Student: What surface does this nanobody cover on its target, a DUF1735 domain-containing protein from Sphingobacteriaceae?

Target sequence: MKNLTLILLCIASLGLASCQKDTIINQTTPNRTIVLDVASSAWTLTSDNLTYYTILNVPEIDQFSLDNEAVLVYISYDNGATYLQMPFVYNVDAYSTVISKGKVEIDIQSSDNQATQPIKPTGNVRVKVVLIAAENVT

Starting nanobody: QVQLQESGGGLVQPGGSLRLSCAASGTDDPIVLFGWYRQAPGKERELVASITLAGRTVYAESVEGRFTISRDNVKNTLYLQMNSLKPEDTAMYYCRDDDKGSWGQGTQVTVSS

Modelled complex:
Amino acid sequence: MKNLTLILLCIASLGLASCQKDTIINQTTPNRTIVLDVASSAWTLTSDNLTYYTILNVPEIDQFSLDNEAVLVYISYDNGATYLQMPFVYNVDAYSTVISKGKVEIDIQSSDNQATQPIKPTGNVRVKVVLIAAENVT
Amino acid sequence: QVQLQESGGGLVQPGGSLRLSCAASGTDDPIVLFGWYRQAPGKERELVASITLAGRTVYAESVEGRFTISRDNVKNTLYLQMNSLKPEDTAMYYCRDDDKGSWGQGTQVTVSS
Repeated sequence: MKNLTLILLCIASLGLASCQKDTIINQTTPNRTIVLDVASSAWTLTSDNLTYYTILNVPEIDQFSLDNEAVLVYISYDNGATYLQMPFVYNVDAYSTVISKGKVEIDIQSSDNQATQPIKPTGNVRVKVVLIAAENVT
Repeated sequence: QVQLQESGGGLVQPGGSLRLSCAASGTDDPIVLFGWYRQAPGKERELVASITLAGRTVYAESVEGRFTISRDNVKNTLYLQMNSLKPEDTAMYYCRDDDKGSWGQGTQVTVSS
């Protein structure tokens, strides 16, 4: 009776130990989506009249994101019904991005040969930023 | 806790040149939006020039073509090259981290004959 009880307790404890899985905490982060609205008034024209820019706060972009993640940027002119992926050309104006810690800069520049002033959005645009986790294998 | 320190101000004759510097310390992060401002006696503080991390620049109309803003992102230092100085450029010149709203203590520029 006592030996059977001890054997059952040992089997139960071994069963619990053998069911334990090694948990490896990967250094990857989940993919994240940040959506921002940008008013027409938020665009700044450079003094040479060749660039409209806006600088967006995206605090989710930290040094780890800069070093290890892809940052994808999309813009919607129609309140999120359709999105254009950066970089793109819209009616001769080229849209591009500069990514830094906590920031996304969007630049609009004419792509024609006339060095013309670009056209900024006249209404609200929706910006979607997607952070894509990746394993750094270098 | 960004700390901004201006230098390079002084007394100069009309038509002369000065180069202002602003050293940022207390952070390892680049300043995303850097600006030079000035305040003349009896006037409000005004933007002179600003520069983004990517080098996009805005100038006040009164200084365009005479002043050049630049930055060294490695040293986290802002510059203002001021050429063809006029008496109306006389002011206290301040650098600013426009994103965080931090100000330097200022450097005096005096243009007089």

Tutor: It covers a patch made mostly of strands and their adjoining loops, where hydrophobic side chains lie among polar and charged ones. All the contacts and outcomes we discuss are computed from predicted structures of the interface, not measured. Residues are numbered sequentially along each chain, without an antibody numbering scheme.

Student: The first round changes the binder's CDR2 with Y59->W. What happens?

Tutor: It brings a large predicted loss. Y59 rests against target S47 and makes a backbone hydrogen bond to it. With tryptophan, the nanobody cannot be placed reliably, so there are no trustworthy new contacts to explain the loss.

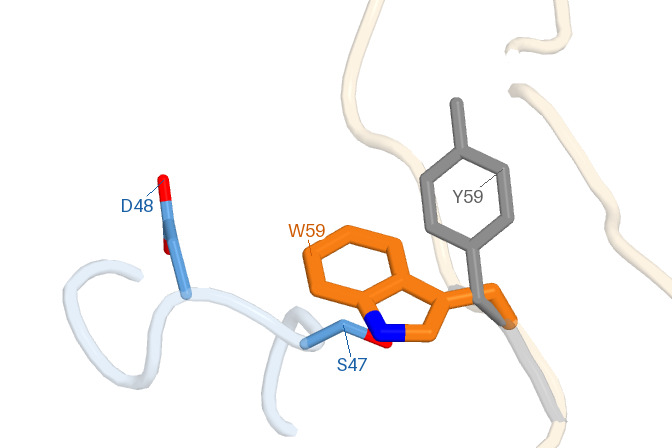
Y59->W overlaid on the earlier pose near target S47 and D48, with the old side chain gray, the new one orange and target residues blue. Here and below, any dashes link polar atoms that lie close in one sampled model; the text follows the consensus of the predictions, so the two can differ.

Student: What about V58->L, next door?

Tutor: That scores far below the starting design. V58 only grazes target T44, L45, T46, S47 and Y53. Leucine might fit that space poorly, but its binding position is too uncertain to tell.

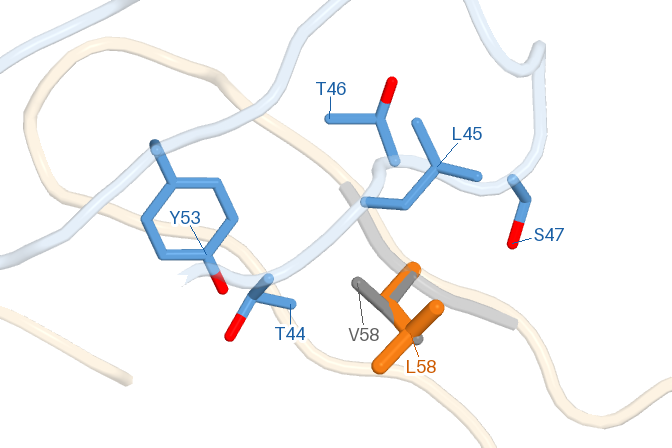
V58->L overlaid on the earlier pose, with target T44, L45, T46, S47 and Y53.

Student: And D99->N in CDR3?

Tutor: Predicted affinity is much lower. D99 forms a salt bridge with target K103, and asparagine keeps roughly its shape while dropping the charge. Losing that attraction is a plausible cause, though the variant has no dependable pose.

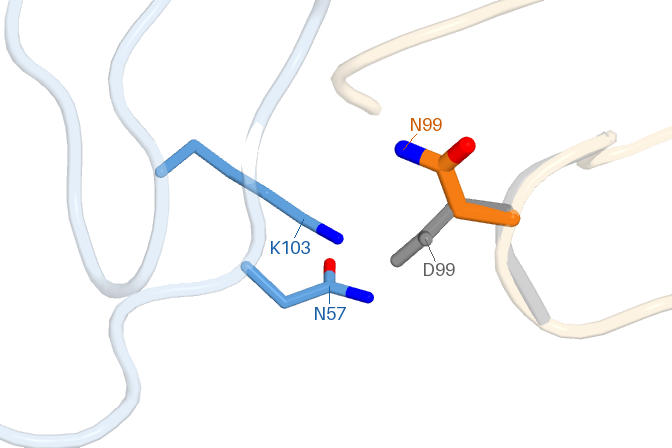
D99->N overlaid on the earlier pose, with target N57 and K103.

Student: How does D29->G in CDR1 fare?

Tutor: It is predicted to weaken binding. D29 lies against target K101 in a salt bridge, whereas glycine holds no lasting contact. Binder D28 takes over the pairing, apparently without fully compensating, and binder T52 loses touch with target I55.

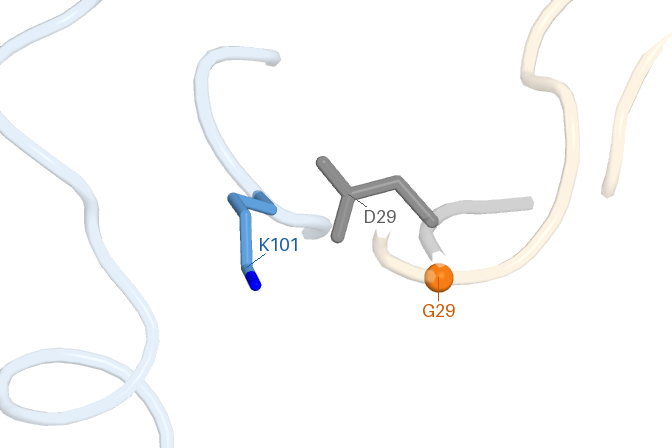
D29->G beside target K101.

Student: Next come S50->D and L53->I together, both in CDR2.

Tutor: The pair gives a predicted gain and is carried forward. Position 50 skims target Y53 before and after. Binder I53 keeps leucine's faint contact with target S100 and also brushes E105. Such marginal contacts don't explain the gain, and neither change can be credited alone.

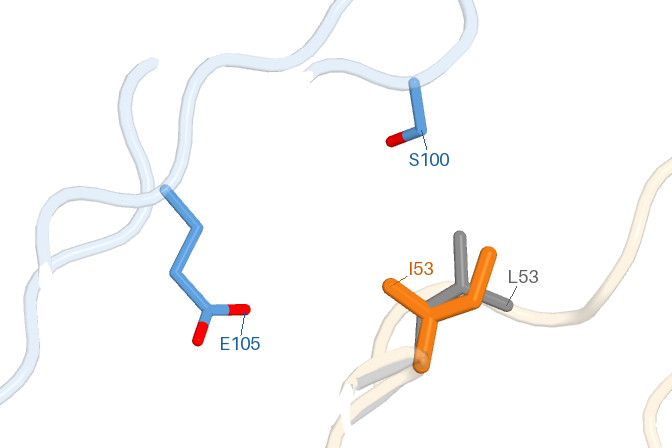
L53->I with target S100 and E105.

Student: What does Y59->W do on this new background?

Tutor: This time it is predicted to strengthen binding, and it stays. W59 retains the backbone hydrogen bond and packing with target S47, and its larger ring also reaches D48, which may supply the gain. The same change fared very badly before, so its effect depends on binder positions 50, 53 or both, for reasons the contacts don't reveal.

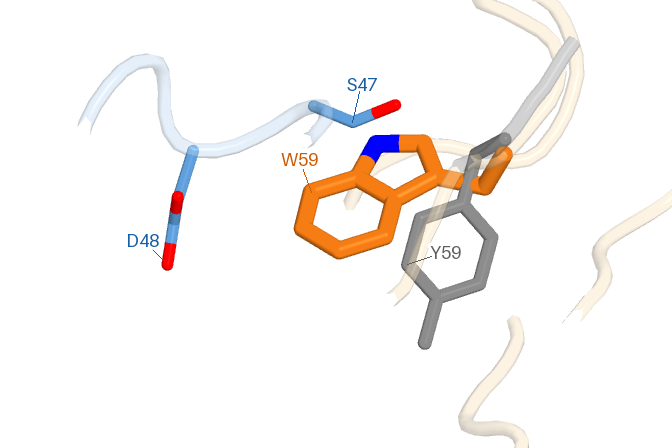
Y59->W with target S47 and D48.

Student: Then T57->K, also in CDR2?

Tutor: Predicted affinity is essentially unchanged, so threonine remains. Both residues hydrogen-bond to target S47 backbone to backbone, which probably explains why this side-chain swap matters little.

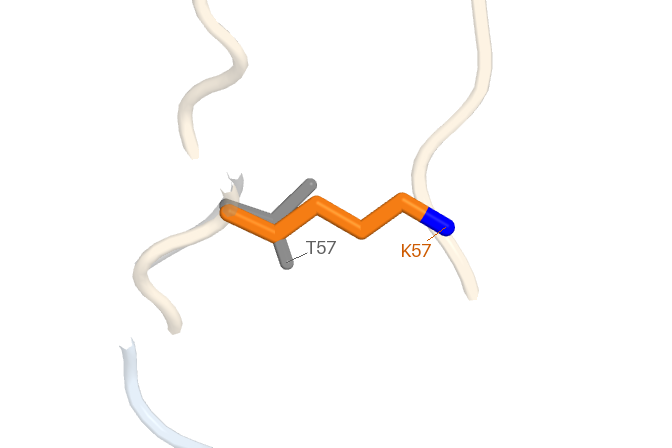
T57->K, with no target residue near enough to be drawn.

Student: How about W59->H?

Tutor: It scores below the best design so far. Histidine preserves the backbone hydrogen bond but gives up the packing against target S47 and D48. Its smaller ring seems unable to cover that loop.

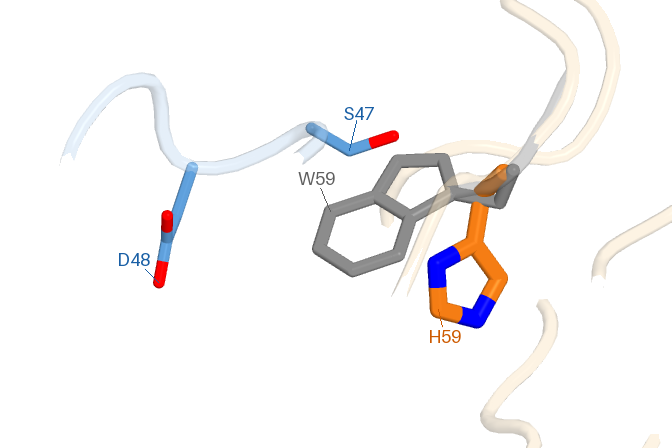
W59->H beside target S47 and D48.

Student: Suppose L33->H in CDR1 comes with T57->E.

Tutor: The result is a large predicted loss. Previously, L33 grazes target Y53 and T57 bonds to the backbone of target S47; afterwards, no reliable binding arrangement emerges. Glutamate might be repelled by target D48, or histidine might unsettle the binder's own packing, but this round cannot separate them.

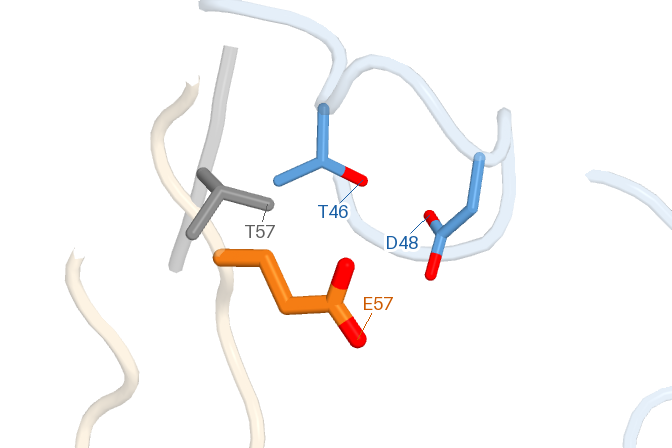
T57->E with target T46 and D48.

Student: What follows from R56->P with W59->Y, both in CDR2?

Tutor: Together they are predicted to weaken binding greatly. R56 forms salt bridges with target E105 and D107. Proline still sits against target T51 and Y53 but loses both bridges and the packing on D107, while tyrosine gives up target D48. Binder T52 gains packing and a hydrogen bond with E105, apparently too little compensation. The lost charge pairing probably matters, though it isn't tested alone.

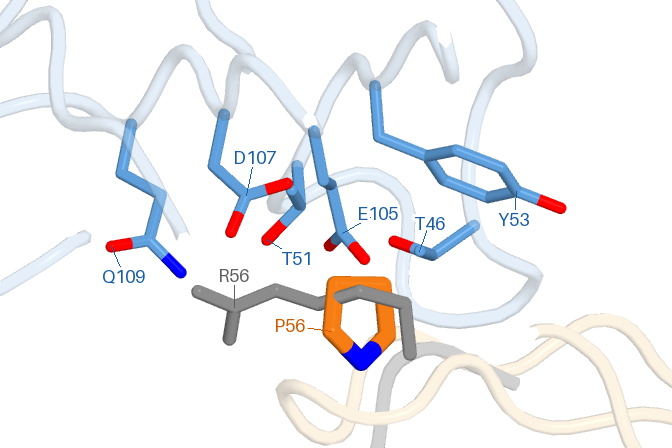
R56->P among target T46, T51, Y53, E105, D107 and Q109.

Student: And V58->I?

Tutor: It scores about level with the best design so far, so valine stays. Isoleucine turns a glancing contact with target T44 into real packing, without evident benefit. Unlike leucine, it branches at the beta carbon as valine does, which may explain the tolerance, although leucine was tried on a different background.

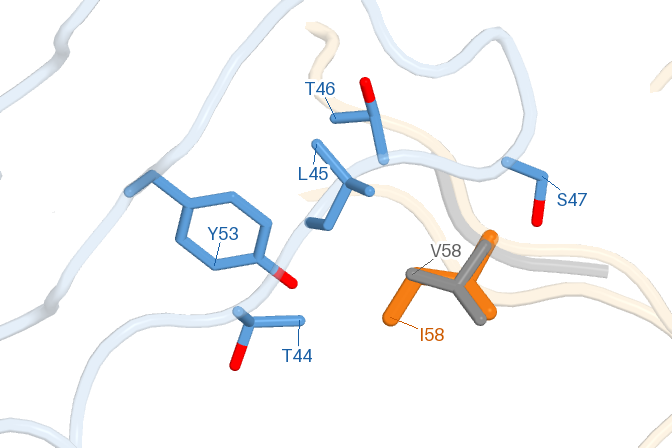
V58->I with target T44, L45, T46, S47 and Y53.

Student: Over in CDR1, what does V32->L do?

Tutor: Predicted affinity is lower. Valine nestles against target I55 and K103, while leucine keeps only K103. Both are hydrophobic, so the difference probably comes from how their shapes fit here.

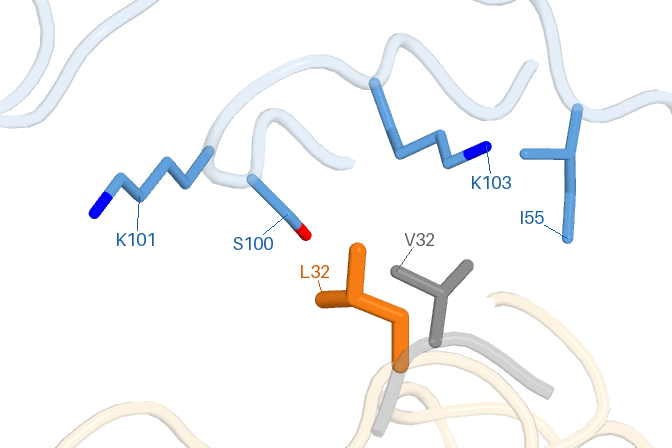
V32->L with target I55, S100, K101 and K103.

Student: D50->R reverses a charge in CDR2. How does it come out?

Tutor: There is no appreciable predicted change, and aspartate is retained. Arginine loses the faint contact with target Y53, while binder L33 settles against target I55. A negative charge at position 50 therefore seems unnecessary.

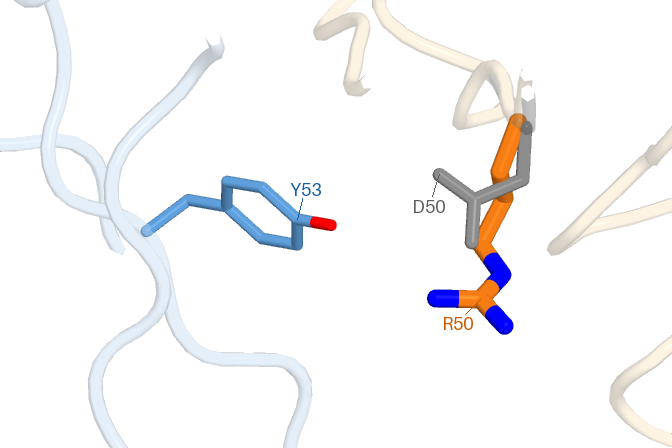
D50->R near target Y53.

Student: What about T52->V and W59->R in the same loop?

Tutor: They score far below the best design so far. Valine packs against target Y53 and I55 as threonine does. Arginine keeps the backbone hydrogen bond but loses tryptophan's packing on target S47 and D48. That is the visible difference, though removing threonine's hydroxyl could also cost something.

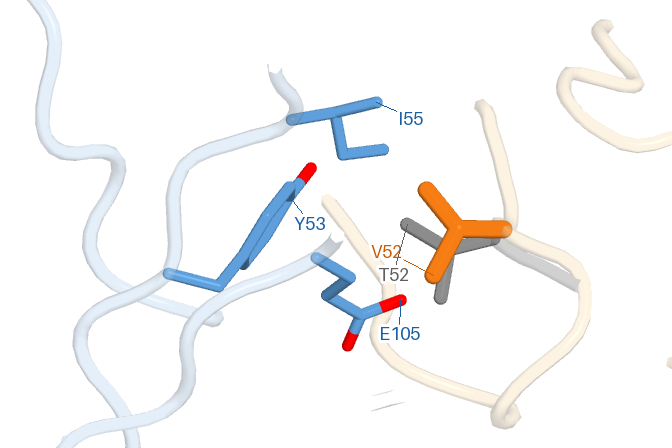
T52->V with target Y53, I55 and E105.

Student: And V32->F combined with W59->Y?

Tutor: Predicted affinity is much lower. Phenylalanine still reaches target I55 and K103, but tyrosine loses target D48. Elsewhere, binder T52 leaves target I55 and binder R56 picks up target T46. The bulky ring at 32 may shift the fit, but its share of the loss is uncertain.

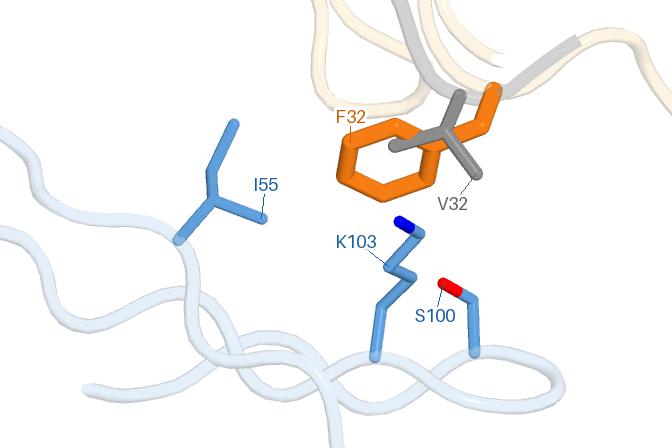
V32->F with target I55, S100 and K103.

Student: What happens with A54->K in CDR2?

Tutor: It gives a predicted gain and becomes part of the best design so far. Both alanine and lysine lie against target V98, and binder T52 loses its contact with target I55, so the contacts alone don't explain it. Lysine's longer chain may cover V98 better, or its charge may suit nearby target E105, though no salt bridge appears.

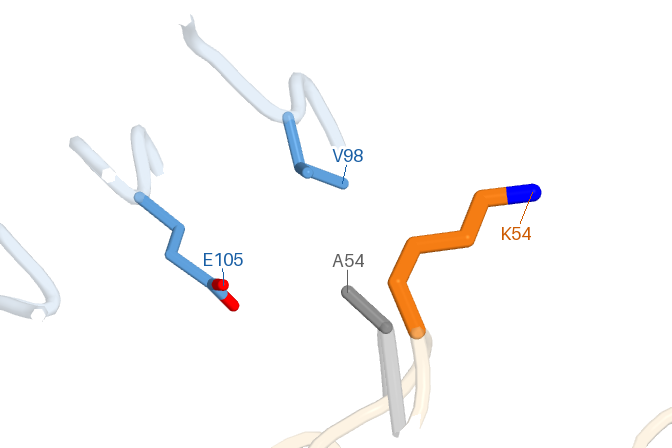
A54->K with target V98 and E105.

Student: D50->S with W59->Y restores two starting residues. What is the effect?

Tutor: It is predicted to weaken binding sharply. Serine skims target Y53 just as aspartate does. Tyrosine keeps its interactions with target S47 but no longer covers D48.

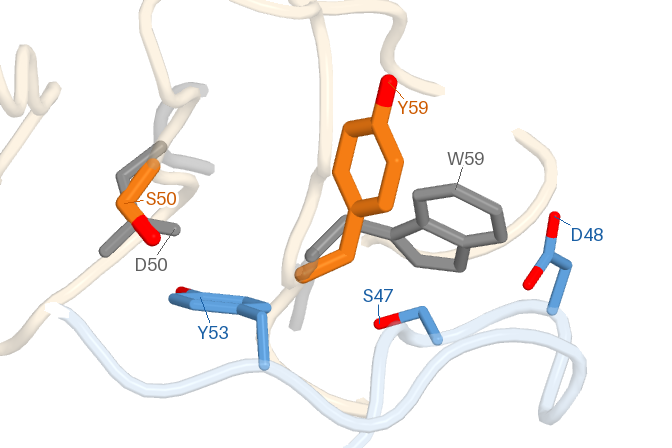
W59->Y and D50->S with target S47, D48 and Y53.

Student: And W59->Y alone?

Tutor: That scores below the best design so far, so tryptophan stays. Again target S47 is retained and D48 is lost, supporting the idea that the larger ring helps through its reach. The drop is smaller than with D50->S added, suggesting that serine at 50 has a cost of its own, at least alongside Y59.

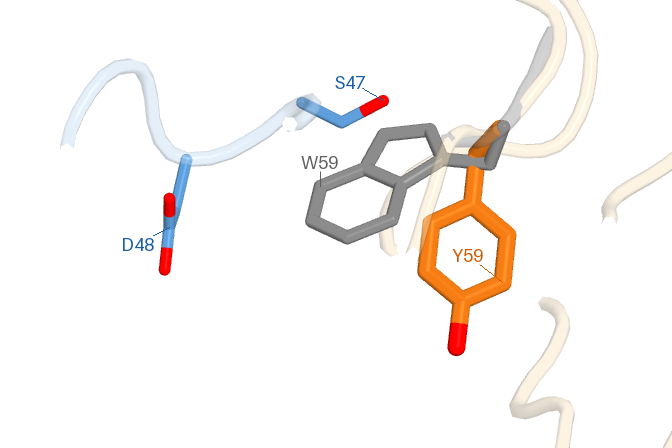
W59->Y beside target S47 and D48.

Student: Which design comes out best overall?

Tutor: The one carrying S50->D, L53->I, A54->K and Y59->W, all in CDR2. It scores far above the start, and its interface is predicted with confidence.

Final sequence: QVQLQESGGGLVQPGGSLRLSCAASGTDDPIVLFGWYRQAPGKERELVADITIKGRTVWAESVEGRFTISRDNVKNTLYLQMNSLKPEDTAMYYCRDDDKGSWGQGTQVTVSS

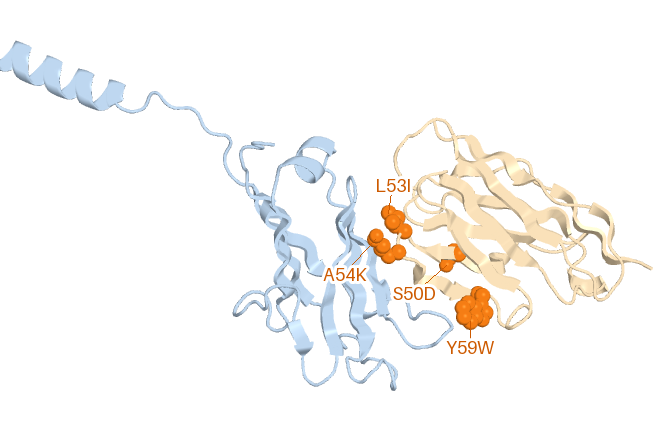
The final complex, with the target pale blue, the binder pale orange and side chains that differ from the start as orange spheres.

Student: So what does this target want from a binder?

Tutor: The predictions favor complementary charges around closely fitted packing. Acidic binder residues at 29 and 99 pair with target K101 and K103, while binder R56 bridges to target E105 and D107 and lies against T51 and Y53. A compact valine at 32 fits target I55 and K103, binder T52 meets target Y53, and lysine is preferred to alanine at 54, over target V98.

At the target loop holding S47, binder positions 57 and 59 supply backbone hydrogen bonds. Tryptophan is the favored residue tried at 59, extending onto target D48, provided binder D50 and I53 are in place. There is some freedom too, since lysine at 57, isoleucine at 58 and arginine at 50 are each tolerated.

The predictions argue against removing the acids at 29 or 99, putting leucine at 32 or 58, or shrinking the ring at 59 in the final design. Proline at 56, phenylalanine at 32, histidine at 33, glutamate at 57, valine at 52, arginine at 59 and a return to serine at 50 also deserve caution, though their evidence comes only from paired changes.